# Substitutions in a minibinder against quinol monooxygenase

An arginine on a β-strand of quinol monooxygenase, an enzyme from Enterobacteriaceae, offers a binder both a positive charge and a long side chain to lie against. It sits within the site covered by this 94-residue minibinder. All structures and outcomes here are computed, and none has been checked by experiment.

Target sequence: MAHPLQVIAHYYVRDGKADQVASALQALAEATRTEPGNRSYAFFQSCENPLHFVILERYSTERGLEEHRATGHFQTIATDIIAPLLQRKEVETFIVSDDGG

Starting binder sequence: EPYVYRGPFDERYPGLEIEIIVTREGDFVHFLVHVAPEGELDEAGPGGLLFEVEYLLAPDDPRTLEELAERYLEEIRRIARERNPAKLAALAAR

In silico complex, binder last:
Amino acid sequence: MAHPLQVIAHYYVRDGKADQVASALQALAEATRTEPGNRSYAFFQSCENPLHFVILERYSTERGLEEHRATGHFQTIATDIIAPLLQRKEVETFIVSDDGG
Amino acid sequence: EPYVYRGPFDERYPGLEIEIIVTREGDFVHFLVHVAPEGELDEAGPGGLLFEVEYLLAPDDPRTLEELAERYLEEIRRIARERNPAKLAALAAR
Repeated sequence: MAHPLQVIAHYYVRDGKADQVASALQALAEATRTEPGNRSYAFFQSCENPLHFVILERYSTERGLEEHRATGHFQTIATDIIAPLLQRKEVETFIVSDDGG
Repeated sequence: EPYVYRGPFDERYPGLEIEIIVTREGDFVHFLVHVAPEGELDEAGPGGLLFEVEYLLAPDDPRTLEELAERYLEEIRRIARERNPAKLAALAAR
């Protein structure tokens, strides 16, 4: 019925915008970790391609992810600030087992 | 009004199908992608490989959603294959 979720997001940033995205991701991560449905949120910049970021997110249930996407900080930071700085984004969602974590 | 493509996923995984739902949001084209065993694309929940891809378009890009789907379909297939081959193998084994 309700299942824990793992989200993996890939951001491919426009030339010259990586520092702005990194700063915005730090703010987004701090705000996201305060959400009752978020279990973890971490982001990483690729050494091989500094314009490529990976974000790892865990949510208690699908509702937790839905509530995350409805928050003011998601709308302001992810949608209004980060998205226009990207060339492409890819987001993958997985059902995960609760027994490991 | 979204454009929907459904078809075989990849010759390497002949039992899998792919669905993409294509919309345009501002200057971006958005693809909602679902790869699942034949007959299972309509099932609720994430029983398959589900992900989203968005690309930035040039201003006033004249392509239709169908043309954009045709342009990006093979790249989306490649992303799916590279992202989670273990999941694809598990789905194909069902």

In the starting model, the binder's fourth strand pairs with that target strand: binder Glu52, Glu54 and Leu56 form backbone hydrogen bonds with target Val91, Lys89 and Gln87. The binder's first helix lies over the arginine, target Arg88, and nearby Glu90. Each variant is compared with the parent sequence, the best design so far. Substitutions are always in the binder.

## 1. Leu56 to Glu

Leu56 to Glu against the parent sequence: predicted to be worse. The leucine, on the pairing strand, rests against target Gln87 as well as bonding to its backbone. The variant has no reliable placement, so a penalty for putting charge there is only an inference. Leucine stays.

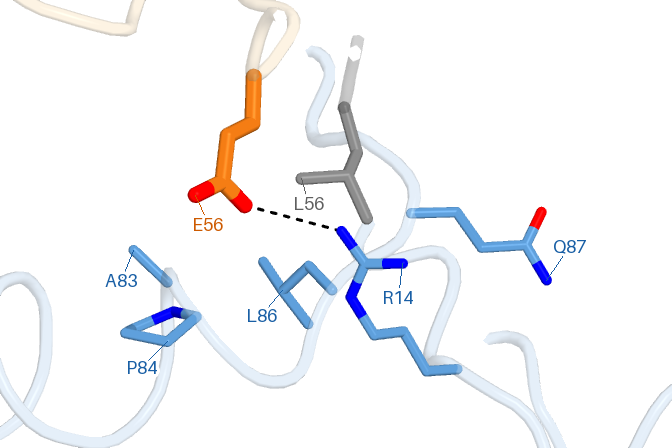
Leu56 to Glu, with the old side chain gray, the new one orange, and target Arg14, Ala83, Pro84, Leu86 and Gln87 blue. Throughout, dashed lines are the polar contacts of just the one model drawn; the description keeps to bonds found in a majority of the models.

## 2. Glu54 to Ser

The Glu54 to Ser variant has a lower predicted affinity than the parent sequence. Glu54 lies along target Lys89 and forms a salt bridge with it. Serine is short and neutral, so it probably gives up both interactions, although the modelled complex is too uncertain to show this.

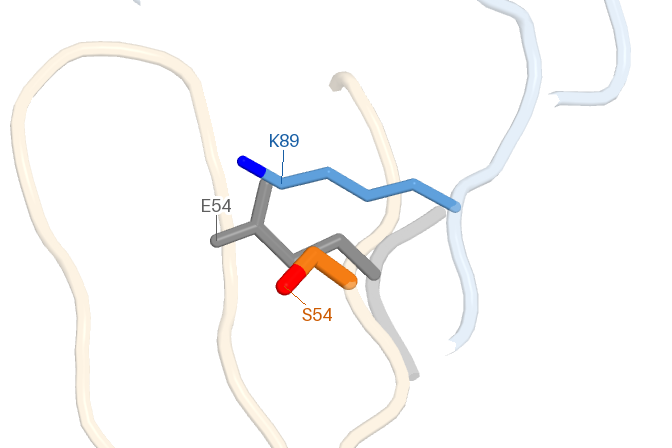
Glu54 to Ser beside target Lys89.

## 3. Asn84 to Tyr

The sequence containing Asn84 to Tyr is predicted to bind more loosely. Asn84, on the first helix, only grazes target Glu92 and Phe94. A large ring may not fit there, but without a dependable model the cause remains open.

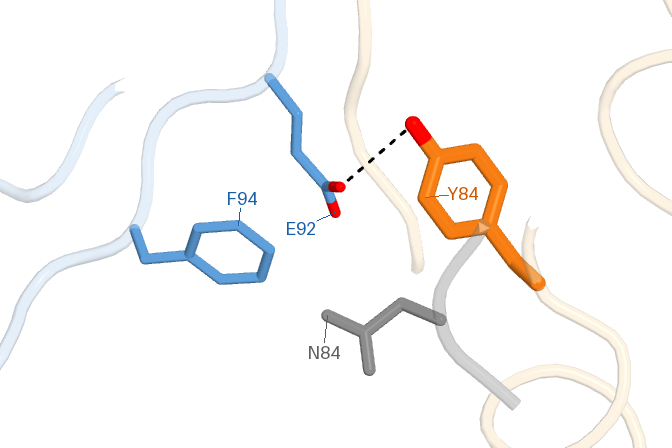
Asn84 to Tyr near target Glu92 and Phe94.

## 4. Glu54 to Arg

The Glu54 to Arg variant is modelled as engaging the target less strongly than the parent sequence does. Its position is unresolved, but a positive residue now replaces the salt-bridge partner of target Lys89. Together with the serine result, this suggests that the negative charge matters.

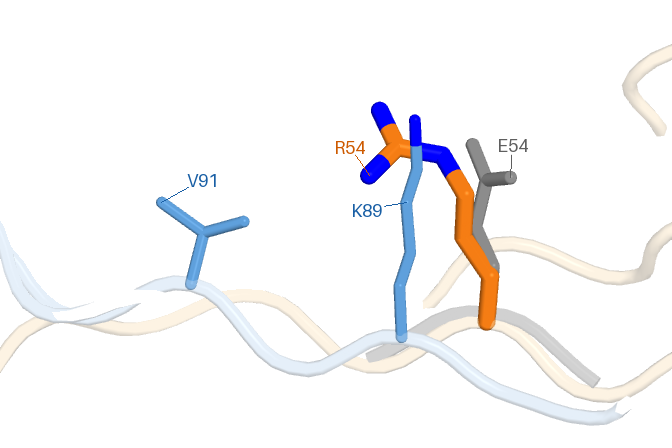
Glu54 to Arg, overlaid on the parent pose, with target Lys89 and Val91.

## 5. Glu75 to Arg

The Glu75 to Arg variant loses predicted affinity. Glu75 reaches from the first helix to form a salt bridge with target Arg88. No trustworthy complex emerges for the variant, plausibly because two arginines would face each other.

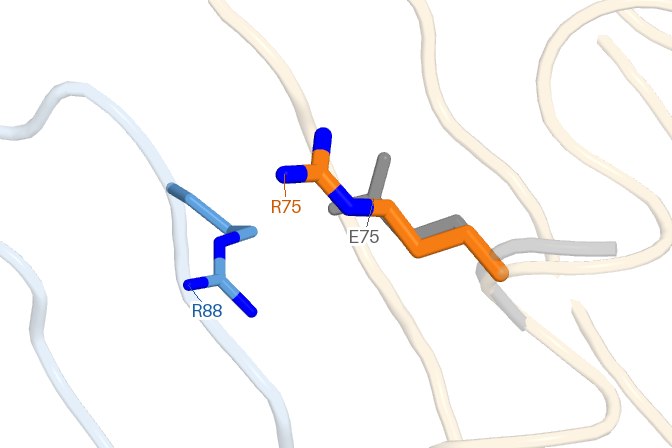
Glu75 to Arg beside target Arg88.

## 6. Ile79 to Phe

Ile79 to Phe, compared with the parent sequence, is computed to be worse. The isoleucine, also on the first helix, sits against target Glu90. A broader, rigid ring may crowd this spot, though the variant cannot be placed with confidence.

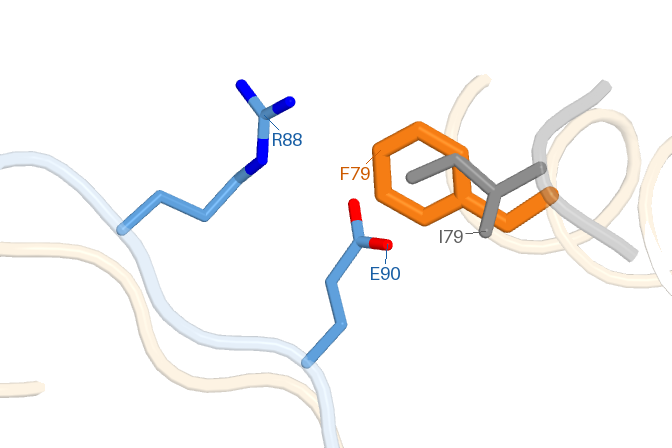
Ile79 to Phe with target Arg88 and Glu90.

## 7. Leu50 to Val, Glu54 to Ile and Arg83 to Met

With Leu50 to Val, Glu54 to Ile and Arg83 to Met, predicted affinity is lower. In the parent sequence, strand residue Leu50 skims target Glu92 and Thr93, while helix residue Arg83 contacts target His10 and Glu92 and pairs with Glu90.

The variant's geometry is uncertain. Its hydrophobic replacements cannot keep the salt bridges to target Lys89 and Glu90, but the loss cannot be assigned to one substitution. The starting design remains the parent sequence.

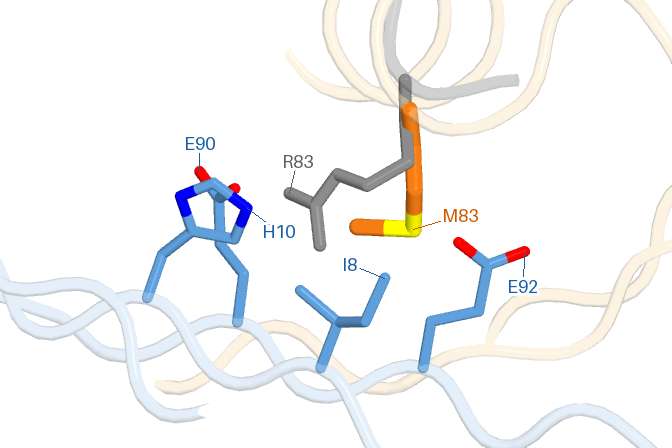
Arg83 to Met with target Ile8, His10, Glu90 and Glu92.

## 8. Asp27 to Asn

The sequence containing Asp27 to Asn is predicted to bind more tightly. Neither residue at this loop position holds a lasting contact with the target, although neighbouring binder Phe28 now reaches target Pro84. Removing a negative charge may help the loop approach the target helix bearing Asp80, but the contacts do not establish this. Asn27 is carried forward.

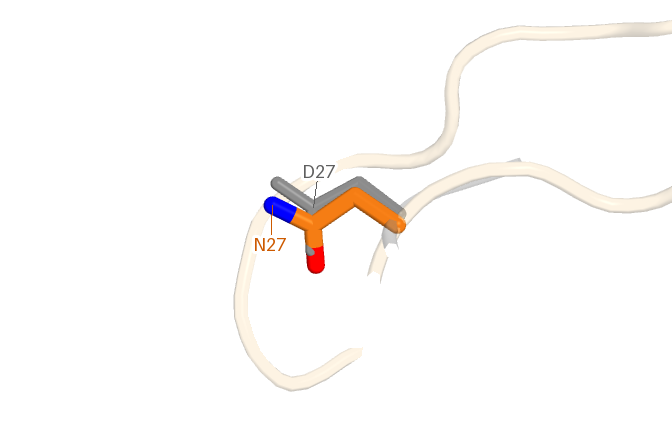
Asp27 to Asn, with no target residue close enough to draw.

## 9. Leu49 to Phe, Glu54 to Lys and Arg83 to Asn

The variant with Leu49 to Phe, Glu54 to Lys and Arg83 to Asn is expected to engage the target far less strongly than the parent sequence does. Loop residue Leu49 only brushes target Glu92, whereas Glu54 pairs with target Lys89, and Arg83 bonds to target His10 and Glu90. The variant has no settled binding mode. Losing both salt bridges is a likely cause, though the substitutions are not separated.

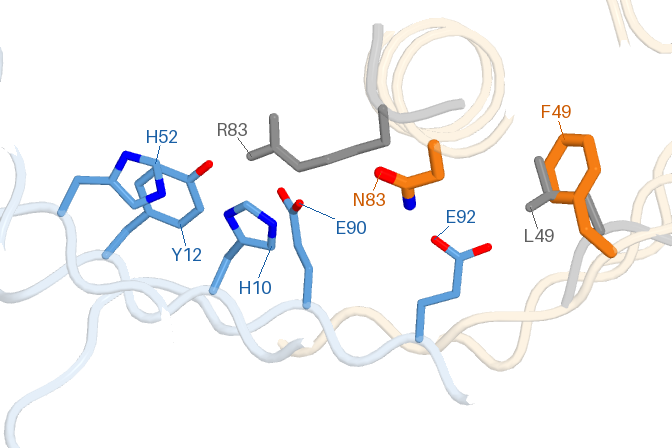
Arg83 to Asn and Leu49 to Phe, overlaid on the parent pose, with target His10, Tyr12, His52, Glu90 and Glu92.

## 10. Tyr55 to Arg

The Tyr55 to Arg variant loses a great deal of predicted affinity. Tyr55, on the pairing strand, lies against target Arg88, and aromatic rings are generally good partners for arginine. A second arginine would probably repel it, although no reliable structure confirms this.

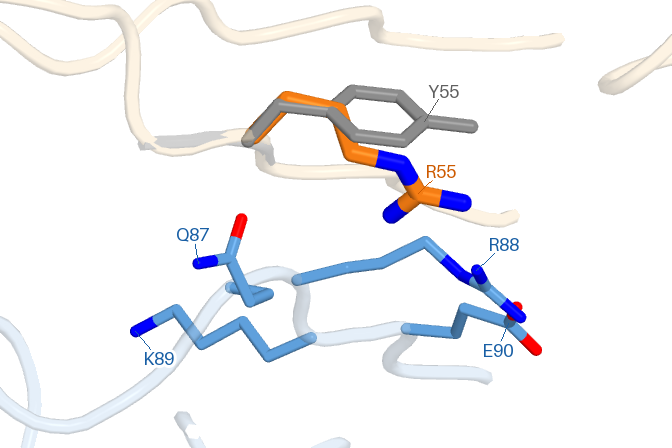
Tyr55 to Arg, overlaid on the parent pose, with target Gln87, Arg88, Lys89 and Glu90.

## 11. Gly26 to Arg, Phe28 to Tyr and Leu49 to Tyr

The variant with Gly26 to Arg, Phe28 to Tyr and Leu49 to Tyr gains predicted affinity. Loop residue Arg26 lightly touches target Thr79 and Asp80, where glycine has no stable contact. On the third strand, Tyr28 keeps the contact with target Ala83 but not Pro84. Tyr49 rests against target Glu92 and hydrogen-bonds to it, a bond that leucine's side chain cannot make. Any of these may contribute, and all three enter the parent sequence.

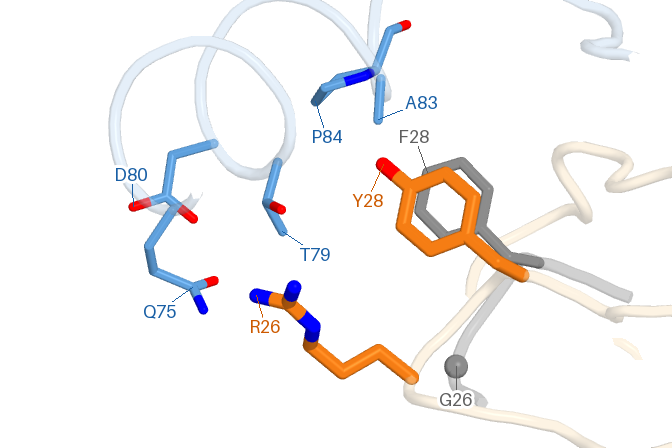
Phe28 to Tyr and Gly26 to Arg with target Gln75, Thr79, Asp80, Ala83 and Pro84.

## 12. Arg83 to Glu

Arg83 to Glu against the parent sequence: predicted to be far worse. Arg83 hydrogen-bonds to target His10 and Tyr12 and forms a salt bridge with Glu90. Glutamate loses these bonds and places a negative charge beside that same target carboxylate, which probably repels it. Elsewhere, binder Glu52 gains contact with target Val91, but Leu56 loses its backbone bond to target Gln87.

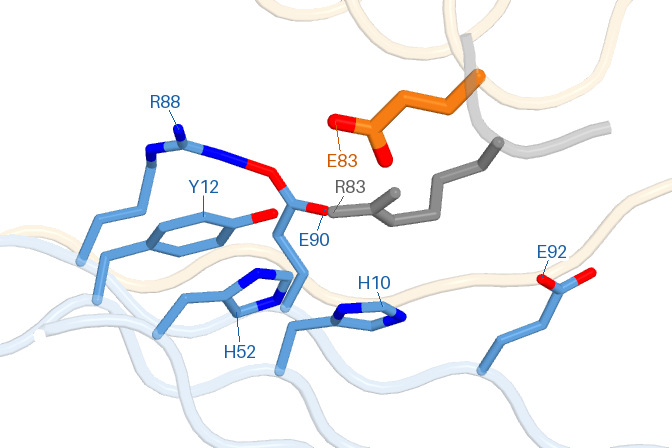
Arg83 to Glu with target His10, Tyr12, His52, Arg88, Glu90 and Glu92.

## 13. Glu75 to Gln

The computed affinity of the Glu75 to Gln variant is far lower than that of the parent sequence. The salt bridge to target Arg88 gives way to a glancing contact. Glutamine is nearly the same size as glutamate, so this points to charge as the requirement, in agreement with the arginine variant here.

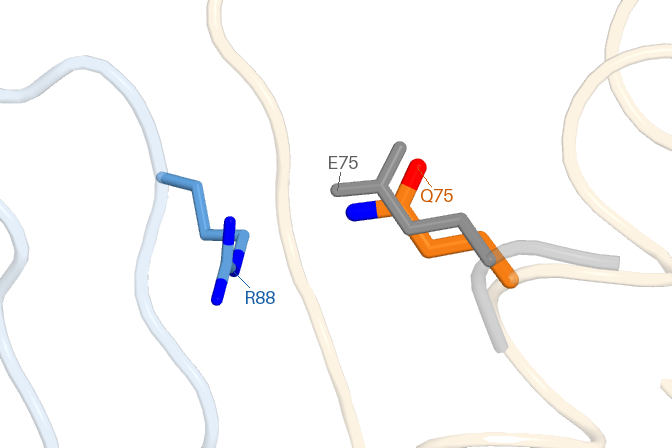
Glu75 to Gln beside target Arg88.

## 14. Phe51 to Tyr

The sequence containing Phe51 to Tyr is predicted to bind about as tightly as the parent sequence. Either ring, on the fourth strand, lies against target Glu92, and the added hydroxyl finds no new partner on the target. Phe51 stays.

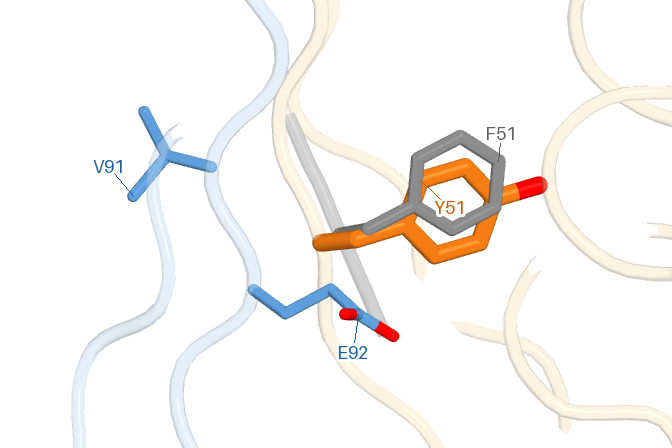
Phe51 to Tyr with target Val91 and Glu92.

## 15. Tyr28 to Arg, Tyr49 to Lys and Arg83 to Phe

The variant with Tyr28 to Arg, Tyr49 to Lys and Arg83 to Phe is modelled as engaging the target less strongly than the parent sequence does. Arg28 still meets target Ala83, and Lys49 replaces the hydrogen bond to target Glu92 with a salt bridge. Phe83 settles against target Ile8, His10 and Glu92 but makes none of arginine's polar bonds.

Binder Leu56 and Asn84 gain contacts with target Arg14 and Phe94, respectively, while the salt bridge from Glu54 to target Lys89 disappears. The added contacts seem not to repay the lost bonds, though no single substitution can be blamed.

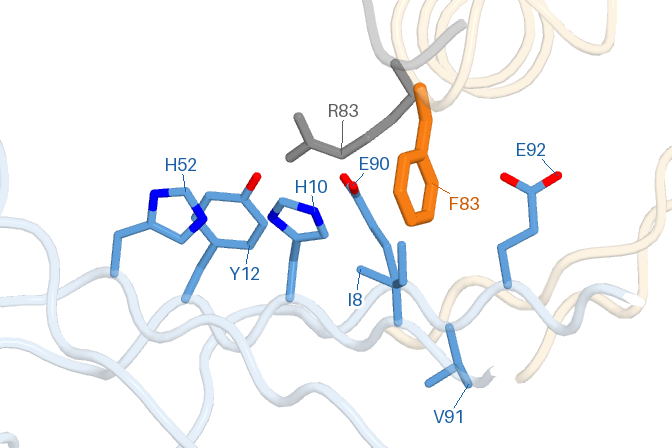
Arg83 to Phe among target Ile8, His10, Tyr12, Glu90 and Glu92.

## 16. Tyr28 to Glu, Tyr49 to Leu and Tyr55 to Phe

The variant with Tyr28 to Glu, Tyr49 to Leu and Tyr55 to Phe suffers a large loss of predicted affinity. It puts a charge where a ring meets target Ala83, removes the group that bonds to target Glu92, and strips the hydroxyl from the ring beside target Arg88. No credible complex is obtained, and each substitution's share is unknown.

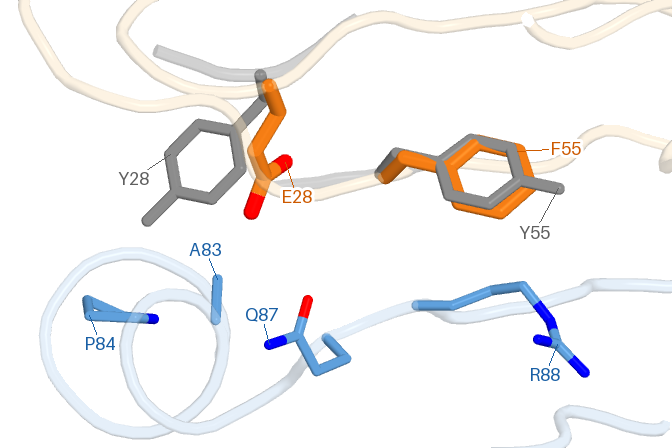
Tyr28 to Glu and Tyr55 to Phe, overlaid on the parent pose, with target Ala83, Pro84, Gln87 and Arg88.

## 17. Leu56 to Pro

Leu56 to Pro, compared with the parent sequence, is computed to be far better. Proline has no amide hydrogen, and the backbone bond to target Gln87 is replaced by contact with target Leu86. Binder Arg26 now hydrogen-bonds to the backbone and side chain of target Gln75 and lies along Thr79. Meanwhile, Tyr28 leaves target Ala83, and Tyr49 releases target Glu92.

Proline may stiffen this end of the pairing strand and reseat the binder, which would explain the distant changes. Pro56 is carried forward.

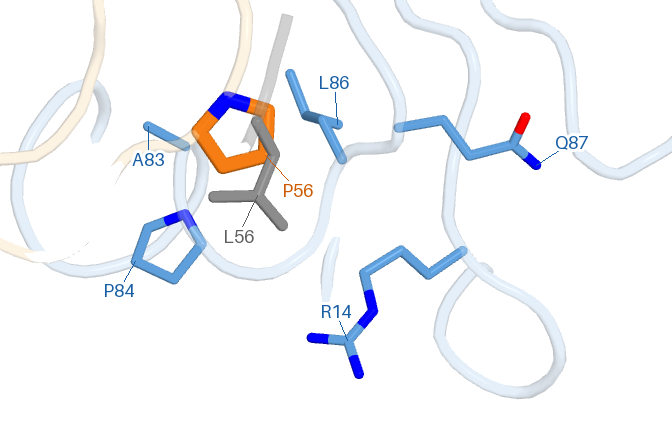
Leu56 to Pro with target Arg14, Ala83, Pro84, Leu86 and Gln87.

## 18. Arg83 to Tyr

The Arg83 to Tyr variant has a lower expected affinity than the parent sequence. Tyrosine still touches and hydrogen-bonds to target His10, but loses target Tyr12, Glu92 and the salt bridge to Glu90. Binder Tyr49 also parts from target Thr93, and Val53 from target Arg88. A neutral hydrogen-bonding group apparently cannot replace arginine's charge and reach, and Arg83 stays.

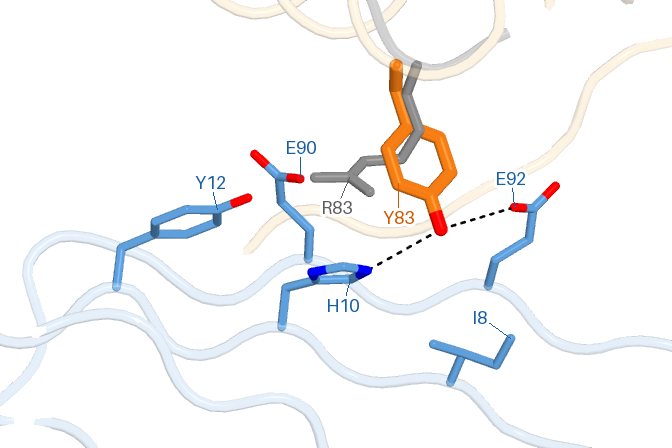
Arg83 to Tyr with target Ile8, His10, Tyr12, Glu90 and Glu92.

## The resulting design and what the predictions favor

The best design is variant 17, predicted to bind far better than the start. It carries Gly26 to Arg, Asp27 to Asn, Phe28 to Tyr, Leu49 to Tyr and Leu56 to Pro.

Final binder sequence: EPYVYRGPFDERYPGLEIEIIVTRERNYVHFLVHVAPEGELDEAGPGGYLFEVEYPLAPDDPRTLEELAERYLEEIRRIARERNPAKLAALAAR

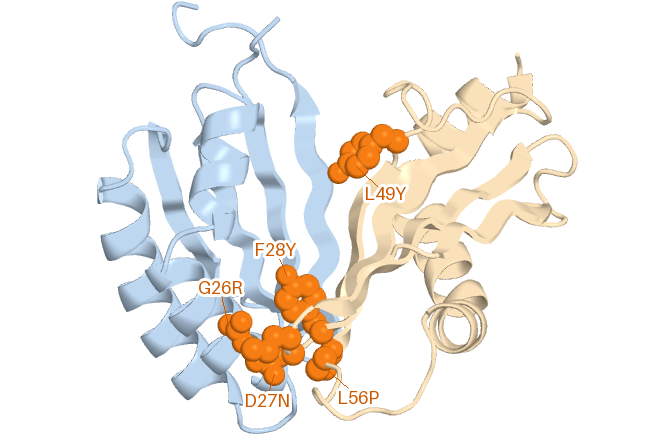
The whole final complex, with the target pale blue, the binder pale orange and the side chains that differ from the start as orange spheres.

The predictions favor a binder strand paired with target Lys89 and Val91, supported by complementary charges: Glu54 for target Lys89, Glu75 for target Arg88, and Arg83 for target Glu90, where it also bonds to His10 and Tyr12. They also favor Tyr55 against target Arg88, Ile79 against target Glu90, and Pro56 against target Leu86. Binder position 51 accepts phenylalanine or tyrosine.

At the edges, the confidently modelled final interface uses polar side chains, although their separate contributions are mostly untested. Binder Arg26, Asn27 and Tyr28 together meet target Gln75, Thr79 and Asp80, while Tyr49 bonds to the backbone of target Thr93 and Asn84 to target Glu92.

The predictions disfavor neutralizing or reversing the charges at binder positions 54, 75 and 83. They also argue against arginine at 55, glutamate at 56, and the larger aromatic side chains tried at 79 and 84.